The target was a 105-residue protein from Salinigranum, annotated as a multidrug DMT transporter permease, though the sequence may represent only one domain.

Target sequence: MRWLQSGLRRDICVIVAELDDPTGQQAKAALERHYDDRIRPKTFHGALDALVRDGFLSRRQDGLADRYALTDAGERRLLDQHAWVASATEALAERDDRERGDGAT

The site was mostly helical. One side was formed by target V14, I15, A17, E18 and H34, with D20 in an adjoining loop. The other ran along a helical stretch from D72 to E94, where acidic residues such as E75, D80 and E90 were interspersed with L78, L79, H82, A83 and A86.

The binder was a 118-residue nanobody, numbered sequentially along its chain rather than by an antibody convention.

Starting design: EVQLQASGGGLVQPGGSLRLSCAASGILAGIRLVSWYRQAPGKQREVVATIMKTGTIFYQDSVEGRFTISRDMAKNTVYLQMNSLKPEDTAVYFCNAVKSFLEGIEYWGQGTQVTVSS

The predicted pose of the binder on its target:
């Protein structure tokens, strides 16, 4: 499955949202825990740099390490992804409501 | 676990106003975003307004300038002030809260009907 290459940037944005201003190492470690697998340092940092270059993440120096946050554009992309999933799963939510209602009657 | 209670819908004339409330049973502090969605008959559910944990707010273009999302952290409640209502705003409105994008943890309120008609 190749979704990791196409989804790595998306998943980094998810991790940055989850951790509230993580360092690159904190984000990498959290994403590796989620994948239950290692990510090569060049692959991870290349994706991170691309997200900053393309305006989805901001980078700020905090002592000896850089920290990352979603920009407004990054937050918009994350929201758009969530809204799309919410639309796609609408039928499942409606089915659950009918089953609870049927059970009550 | 967070439960959401949406309220404040009703029948209103064009140009009127309503305020929707989404009360959370629990603390909003851990919530990444709260959104209002709406669904008109025969249409897909669509996001209307979102307030992020960071305070960043997004609106659908069709409601920007007319709707205002806000939150009261002390009351664990998110509001949608809807002004200058149009018939096109007629829909069932739902609130949604995302706790974790990573783990897919989110909560939905039951819908509240908003009807804009003369």
């Amino acid at each position: 499955m190749r979704w990791l290459q196409s989804g790595l940037r998306r998943d980094i944005c998810v991790i940055v949202a989850e951790l509230d201003d993580p360092t690159g190492q904190q984000a990498k470690a959290a994403l590796e825990r989620h994948y239950d697998d290692r990510i090569r340092p060049k692959t991870f940092h290349g994706a991170l740099d691309a997200l900053v270059r393309d305006g989805f993440l901001s980078r700020r120096q905090d002592g000896l390490a850089d920290r990352y946050a979603l920009t407004d554009a990054g937050e918009r992309r994350l929201l758009d992804q969530h809204a799309w999933v919410a639309s796609a799963t609408e039928a499942l939510a409606e089915r659950d409501d009918r089953e609870r209602g049927d059970g009550a009657t | 676990e967070v439960q959401l209670q949406a309220s404040g819908g009703g029948l209103v004339q064009p140009g009127g106003s309503l305020r929707l409330s989404c009360a959370a049973s629990g603390i909003l502090a851990g919530i990444r975003l709260v959104s209002w969605y709406r669904q008109a008959p025969g249409k897909q559910r669509e996001v209307v307004a979102t307030i992020m944990k960071t305070g960043t707010i997004f609106y659908q273009d069709s409601v920007e300038g007319r709707f205002t999302i806000s939150r009261d952290m002390a009351k664990n409640t998110v509001y949608l002030q809807m002004n200058s209502l149009k018939p096109e705003d007629t829909a069932v409105y739902f609130c949604n809260a995302v706790k974790s994008f990573l783990e897919g943890i989110e909560y939905w309120g039951q819908g509240t009907q908003v009807t804009v008609s003369s």

All structures and outcomes were computed, with effects on binding inferred from modelled complexes rather than measured. Each step applied its mutations to the baseline, meaning the best design up to that point. Mutations were always in the binder, and they came in pairs, so their individual effects could not be cleanly separated.

Step 1 combined R32H in CDR1 with F101I in CDR3 and underperformed the baseline in silico by a wide margin. Binder R32 had lain against target E18, hydrogen-bonded to the backbone of A17 and E18, and formed a salt bridge with D20. Binder F101 had rested on target L78 and H82. The variant could not be placed reliably, so its contacts were unknown. Histidine is shorter than arginine and mostly neutral, which may have suited this acidic patch poorly. Neither mutation was kept.

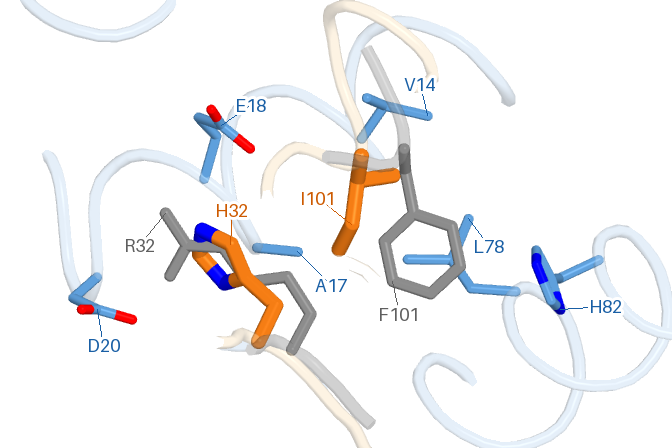
R32H and F101I near target A17, E18, D20, L78 and H82, with old side chains in gray, new ones in orange and target residues in blue. In every panel, a dashed line is a polar contact in that particular model; the text counts only contacts that most of the models share.

In step 2, R32N and L33V underperformed in silico and were dropped. Binder N32 hydrogen-bonded to target E18 but lacked the arginine's salt bridge to D20 and its bond to the A17 backbone. Next to it, V33 sat more firmly against target L79 than the leucine had, while binder M52 gained contact with L79 and T56 with E75. The extra packing may not have made up for losing a long, positive side chain.

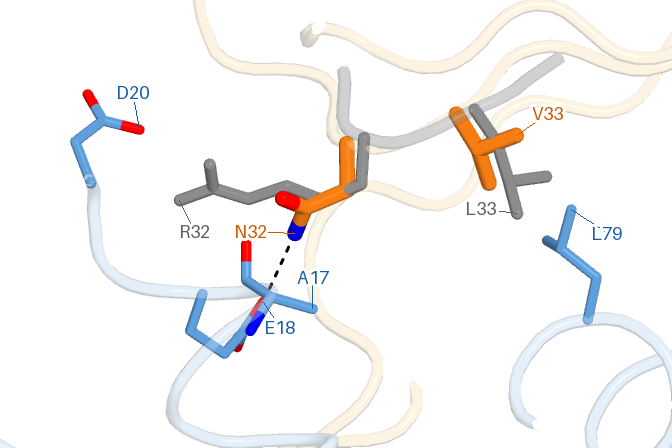
R32N and L33V with target A17, E18, D20 and L79.

Step 3, Y59H in CDR2 with S100Y in CDR3, underperformed heavily in silico. Binder Y59 had only grazed target R76, whereas S100 had hydrogen-bonded to target E18. No dependable model of the new complex emerged. Tyrosine keeps a hydroxyl but holds it much farther from the backbone, so it may have been too large for the serine's role. The baseline stood.

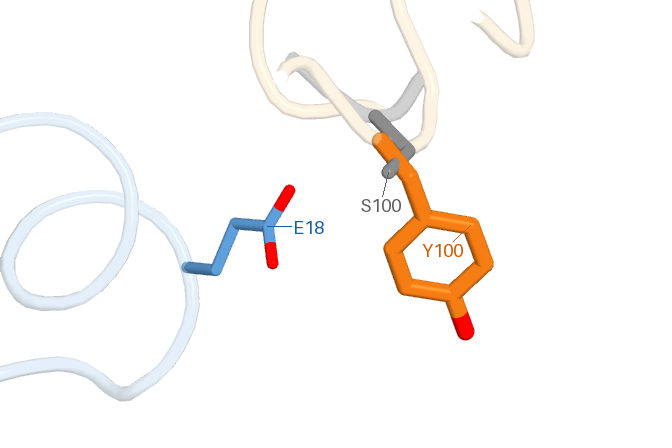
S100Y beside target E18.

T54N and L102H, in step 4, underperformed sharply in silico and were discarded. In CDR2, binder T54 had both touched and hydrogen-bonded to target E75. In CDR3, L102 had nestled among target V14, I15, E18 and H34. The variant's position on the target was uncertain, but a polar ring was plausibly a poor substitute for leucine on that partly hydrophobic surface.

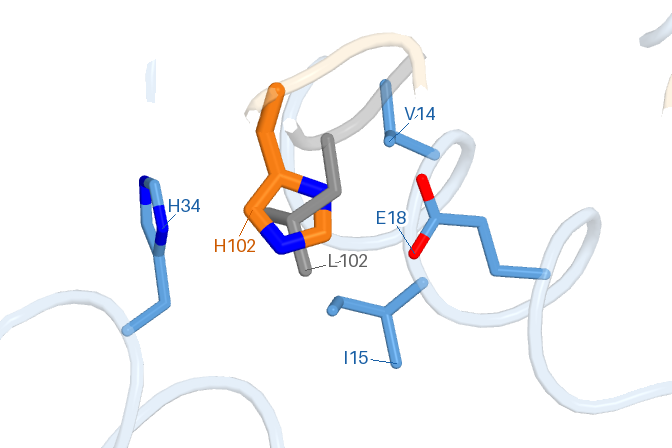
L102H among target V14, I15, E18 and H34.

Step 5 paired L102R with E106D, both in CDR3, and underperformed in silico. Binder R102 formed a salt bridge with target E18 and still touched H34, but gave up V14 and I15. The shorter D106 stayed against target H82 without the glutamate's hydrogen bond. Binder N96 picked up a bond to H82, and F101 reached V14. Even with a new charge pair the variant was not retained, which suggested that nonpolar contact was worth more at position 102.

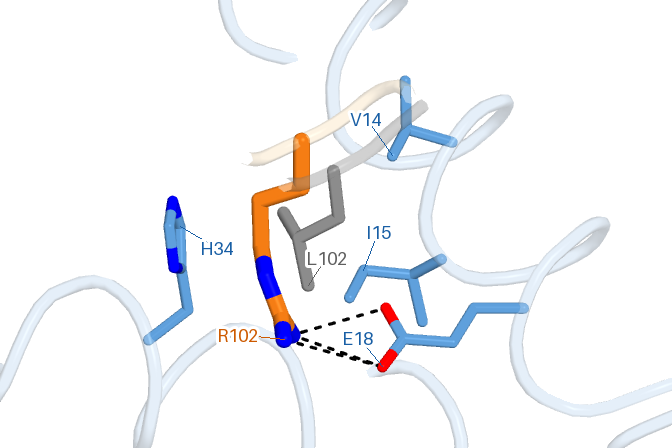
L102R with target V14, I15, E18 and H34.

With R32H and L33R in step 6, the design underperformed severely in silico. Binder L33 had made only glancing contact with target L79, while R32 had tied CDR1 to A17, E18 and D20. No trustworthy complex was predicted. Supplying an arginine one position along did not rescue the design, and the baseline was unchanged.

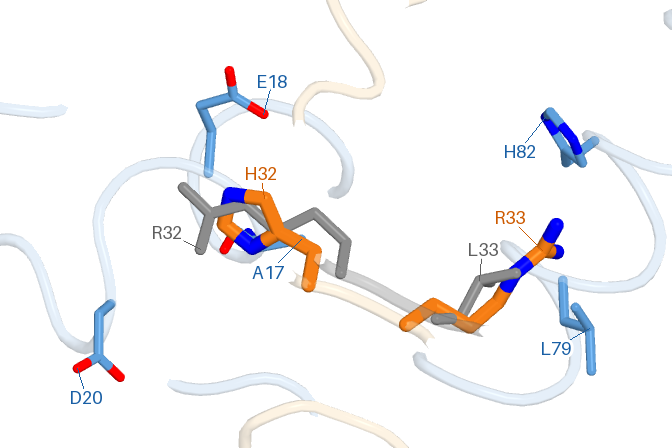
R32H and L33R near target A17, E18, D20, L79 and H82.

Step 7 introduced I57T and F58W in CDR2 and outperformed the baseline in silico. Binder I57 had made no steady contact, whereas T57 hydrogen-bonded through its backbone to target R76. F58 had lain across target E75, R76 and L79, but W58 covered L79, D80 and A83 and hydrogen-bonded to D80. Tryptophan offers a broad ring with an NH donor, a plausible match for a nonpolar patch bordered by an acid.

The nanobody also shifted on the target. Binder L33 now met H82, and framework residues Y37 and Q44 met E90 and A91, respectively. Hydrogen bonds were lost from binder R32 to the A17 backbone, from Q39 to E90 and from R45 to the A86 backbone. The gain may therefore have reflected the whole rearrangement. Both mutations entered the baseline.

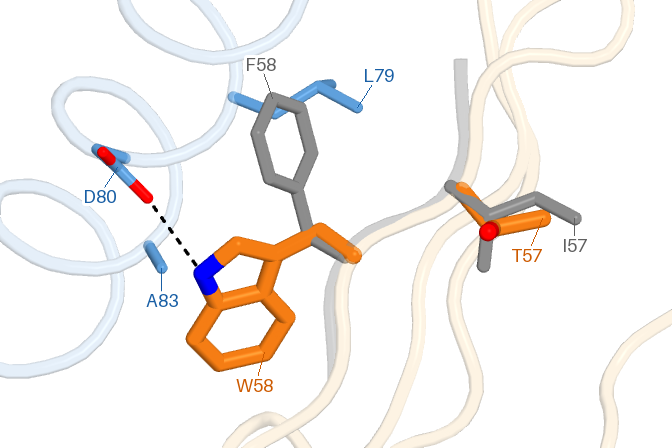
F58W and I57T with target L79, D80 and A83, the old binder laid onto the new pose.

In step 8, T57Y with W58N underperformed by a large margin in silico and was set aside. Binder Y57 kept the backbone bond to target R76. N58 still touched L79 and hydrogen-bonded to D80, but no longer lay against D80 and A83. Binder T50 gained contact with L79, and Y37 lost E90. Since the hydrogen bonds at the mutated positions survived, the missing ring surface was a likely cause, though the tyrosine could have contributed.

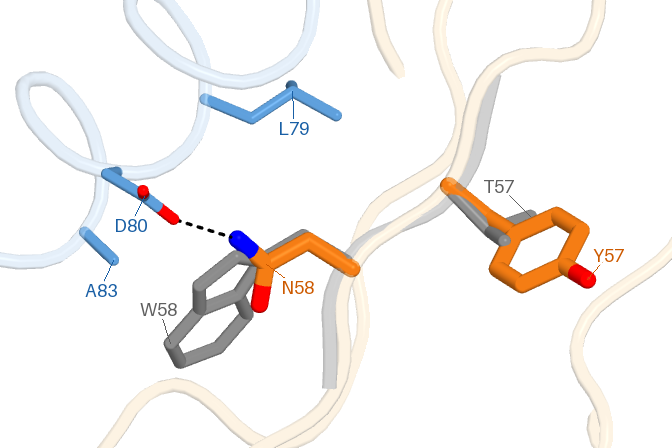
W58N and T57Y beside target L79, D80 and A83.

R32K and F101L were tried in step 9 and outperformed in silico, becoming part of the baseline. Binder K32 remained against target E18 but lost the arginine's bond to the E18 backbone and its salt bridge to D20. In the shifted complex, binder F101 had been touching target V14 and A17 and hydrogen-bonding through its backbone to E18. L101 kept only the backbone bond. These losses did not explain the improvement, although they showed that a salt bridge from position 32 was dispensable in this model.

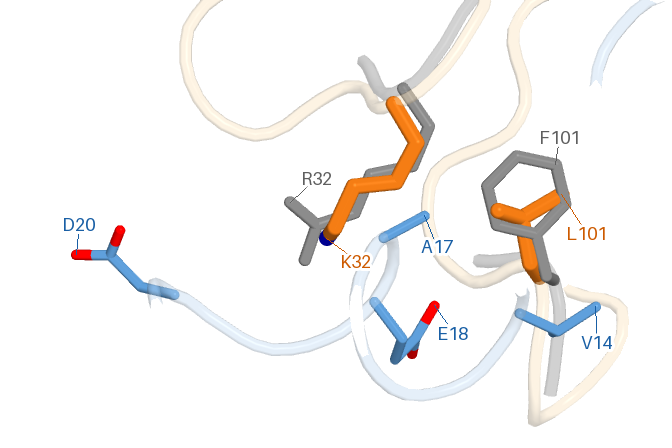
F101L and R32K with target V14, A17, E18 and D20.

Step 10, T50I plus T57S in CDR2, outperformed in silico and was carried forward. Binder T50 had merely brushed target L79 and H82, while I50 settled against L79 and A83. Position 57 was by now peripheral, with threonine skimming L79 and serine skimming R76 and L79. The likelier source of the gain was isoleucine, which keeps threonine's branching but replaces its hydroxyl with hydrocarbon facing a nonpolar surface.

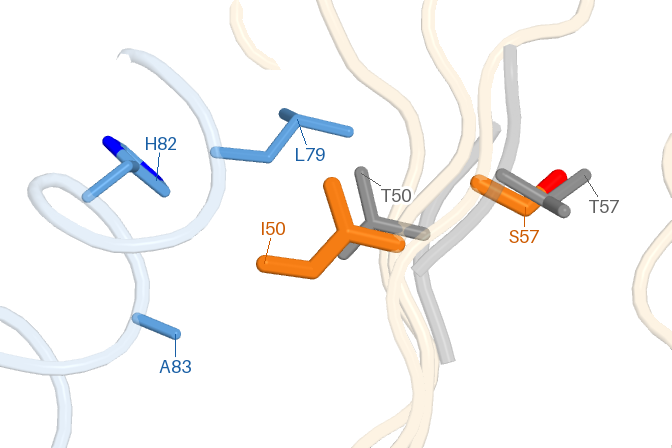
T50I and T57S near target L79, H82 and A83.

The step 11 pair, K32I and T54S, underperformed in silico. Binder I32 touched target E18 as the lysine had, but without a positive charge. S54 kept the hydrogen bond to target E75 and lost the packing that threonine had provided. Elsewhere, binder K53 lost its salt bridge to D20, L102 its packing against E18, and Q44 its bond to the S87 backbone. New contacts from binder Q44 to E94, S57 to R76 and L101 to H82 apparently did not compensate, and the pair was not adopted.

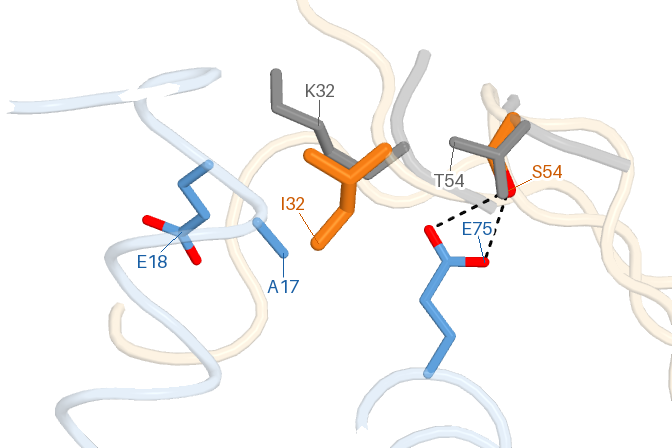
K32I and T54S with target A17, E18 and E75.

In step 12, S57T and L102V performed on a par with the baseline in silico. Either residue at binder position 57 only grazed target R76 and L79. V102 kept contact with target E18 and H34 but lost I15 and the leucine's backbone bond to E18. A smaller aliphatic residue thus seemed tolerable there, at least in this pairing. The baseline kept S57 and L102.

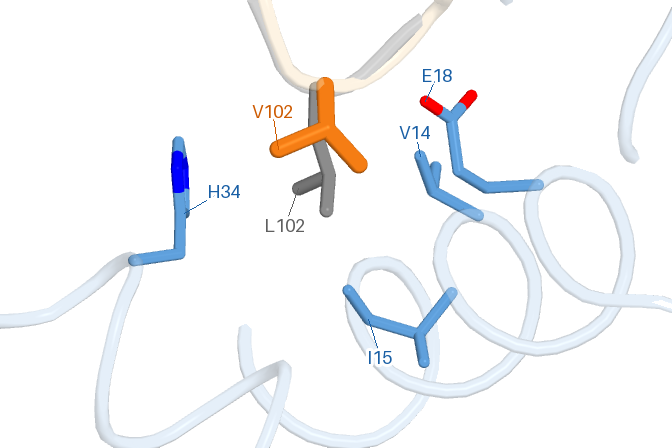
L102V among target V14, I15, E18 and H34.

Step 13 made S100Y and L101K in CDR3 and greatly underperformed in silico. Binder Y100 lost the serine's hydrogen bond to target E18 and only lightly touched E18 and H82. K101 retained the backbone bond to E18 but formed no salt bridge. Binder T56 gained L79, while framework Q44 and R45 lost packing against E90, and Q44 lost its bond to S87. A bulky residue in the loop may have disturbed the seating of the whole nanobody. Both mutations were dropped.

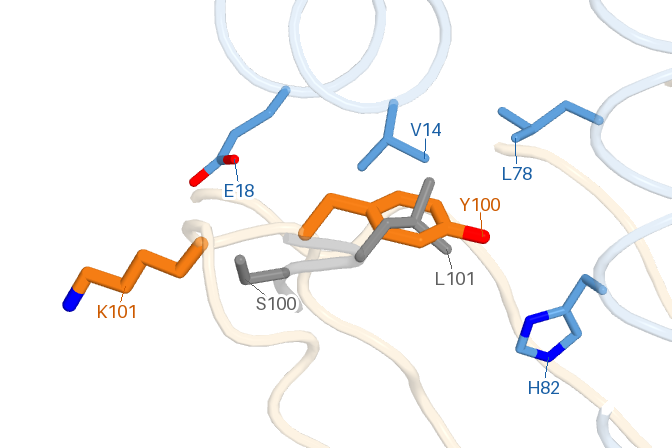
L101K and S100Y with target V14, E18, L78 and H82, the old binder laid onto the new pose.

L33V with L102P, in step 14, underperformed drastically in silico and was not kept. Binder L33 had rested on target H82, and L102 had contacted I15, E18 and H34, with a backbone hydrogen bond to E18. The variant had no reliably predicted placement. Proline lacks a backbone NH and restricts loop geometry, so it may have distorted CDR3, while valine may have been too short to reach H82.

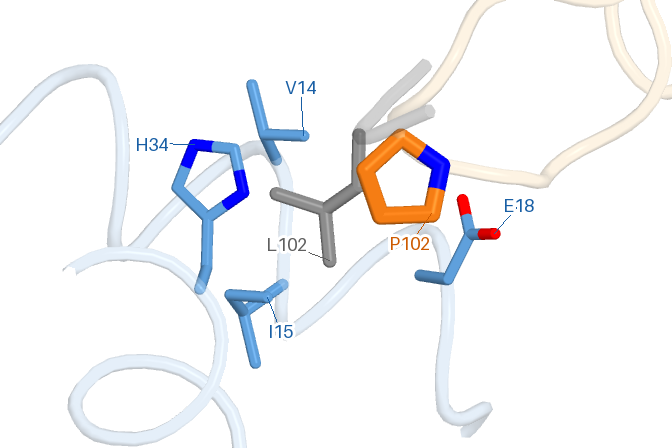
L102P near target V14, I15, E18 and H34.

For step 15, T56F and W58F underperformed by a wide margin in silico. Binder F56 spread across target D72, E75, R76 and L79 but could not make the threonine's hydrogen bond to E75. F58 held L79 and A83 and lost D80. Binder I50 also lost A83, while Y37 gained A86. Touching more residues from position 56 brought no net benefit, perhaps because a nonpolar ring had replaced a hydrogen-bond donor among charged groups. The baseline remained.

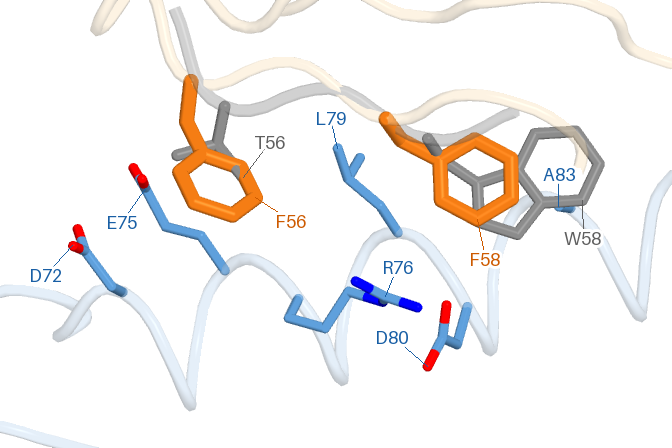
T56F and W58F with target D72, E75, R76, L79, D80 and A83.

Step 16 brought T54R and L102N, which underperformed heavily in silico and were discarded. Binder R54 replaced the threonine's hydrogen bond to target E75 with a salt bridge. N102 still touched I15 and E18 but lost H34 and the backbone bond to E18. Binder Q44, T56 and S57 gained contacts with E94, L79 and R76, respectively, but the bond from Q44 to S87 and a salt bridge from R45 to E90 disappeared. As in step 5, a new charge pair did not save a design with a polar residue at 102.

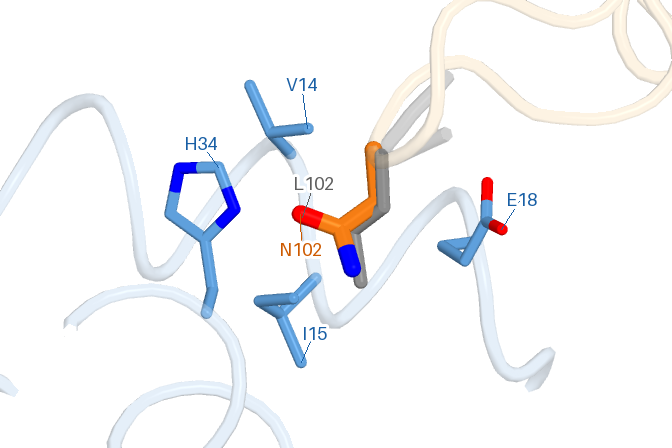
L102N with target V14, I15, E18 and H34.

In step 17, L33N and W58F underperformed severely in silico. The pair replaced the leucine lying against target H82 and shrank the ring covering L79, D80 and A83. The modelled complex was too uncertain to interpret, though weakening both patches together was a plausible cause. Neither mutation was retained.

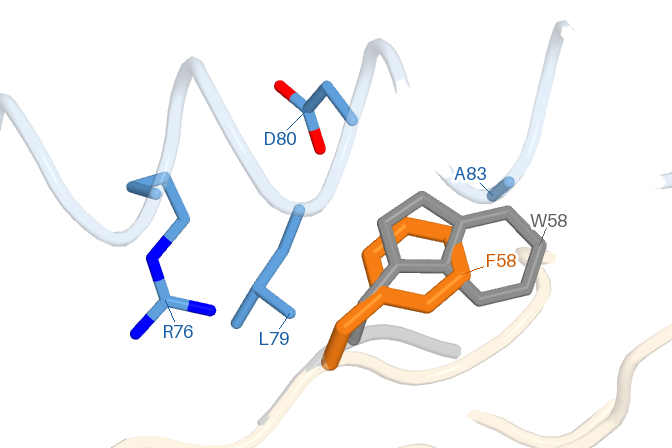
W58F beside target R76, L79, D80 and A83.

Step 18, T56H with L102H, underperformed sharply in silico and left the baseline intact. Binder H56 lost the hydrogen bond to target E75 and only skimmed D72, E75 and L79. H102 touched I15, E18 and H34 as leucine had, but without the backbone bond to E18. The lost bond at 56 and the greater polarity at 102 could each have contributed.

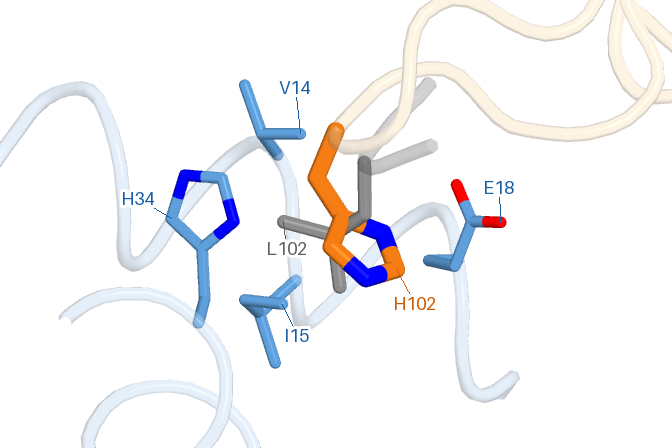
L102H among target V14, I15, E18 and H34.

The best design overall was the one reached in step 10, which differed from the start by R32K, T50I, I57S, F58W and F101L. It far outperformed the starting nanobody in silico, and its interface was predicted with confidence.

Final design: EVQLQASGGGLVQPGGSLRLSCAASGILAGIKLVSWYRQAPGKQREVVAIIMKTGTSWYQDSVEGRFTISRDMAKNTVYLQMNSLKPEDTAVYFCNAVKSLLEGIEYWGQGTQVTVSS

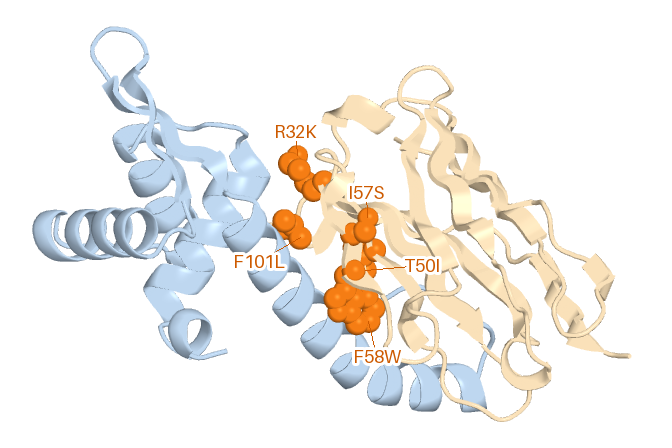
The whole final complex, with the target in pale blue, the binder in pale orange and side chains that differ from the start as orange spheres.

Read with the caution that paired mutations require, the predictions favored nonpolar bulk over target L79 and A83, supplied by binder I50 and W58, with M52 also reaching L79. Designs that replaced the tryptophan with something smaller fared much worse. At target E75 they favored compact hydrogen-bond donors, namely threonine at binder positions 54 and 56. Position 57 accommodated serine or threonine.

Around target E18, the favored binder residues were a long, positive side chain at 32, a small serine at 100 and leucines at 101 and 102. Position 101 bonded through its backbone, while 102 also reached target I15 and H34 and tolerated valine. Binder K53 paired with target D20, L33 rested on H82, and framework Y37, Q44 and R45 gathered around E90.

The predictions argued against rings at binder position 56, tyrosine at 100, polar residues or proline at 102, and replacing L33. Although the site was acidic, every design that added a positive charge underperformed in silico. Nonpolar coverage and short, well-placed hydrogen bonds appeared to suit this target better.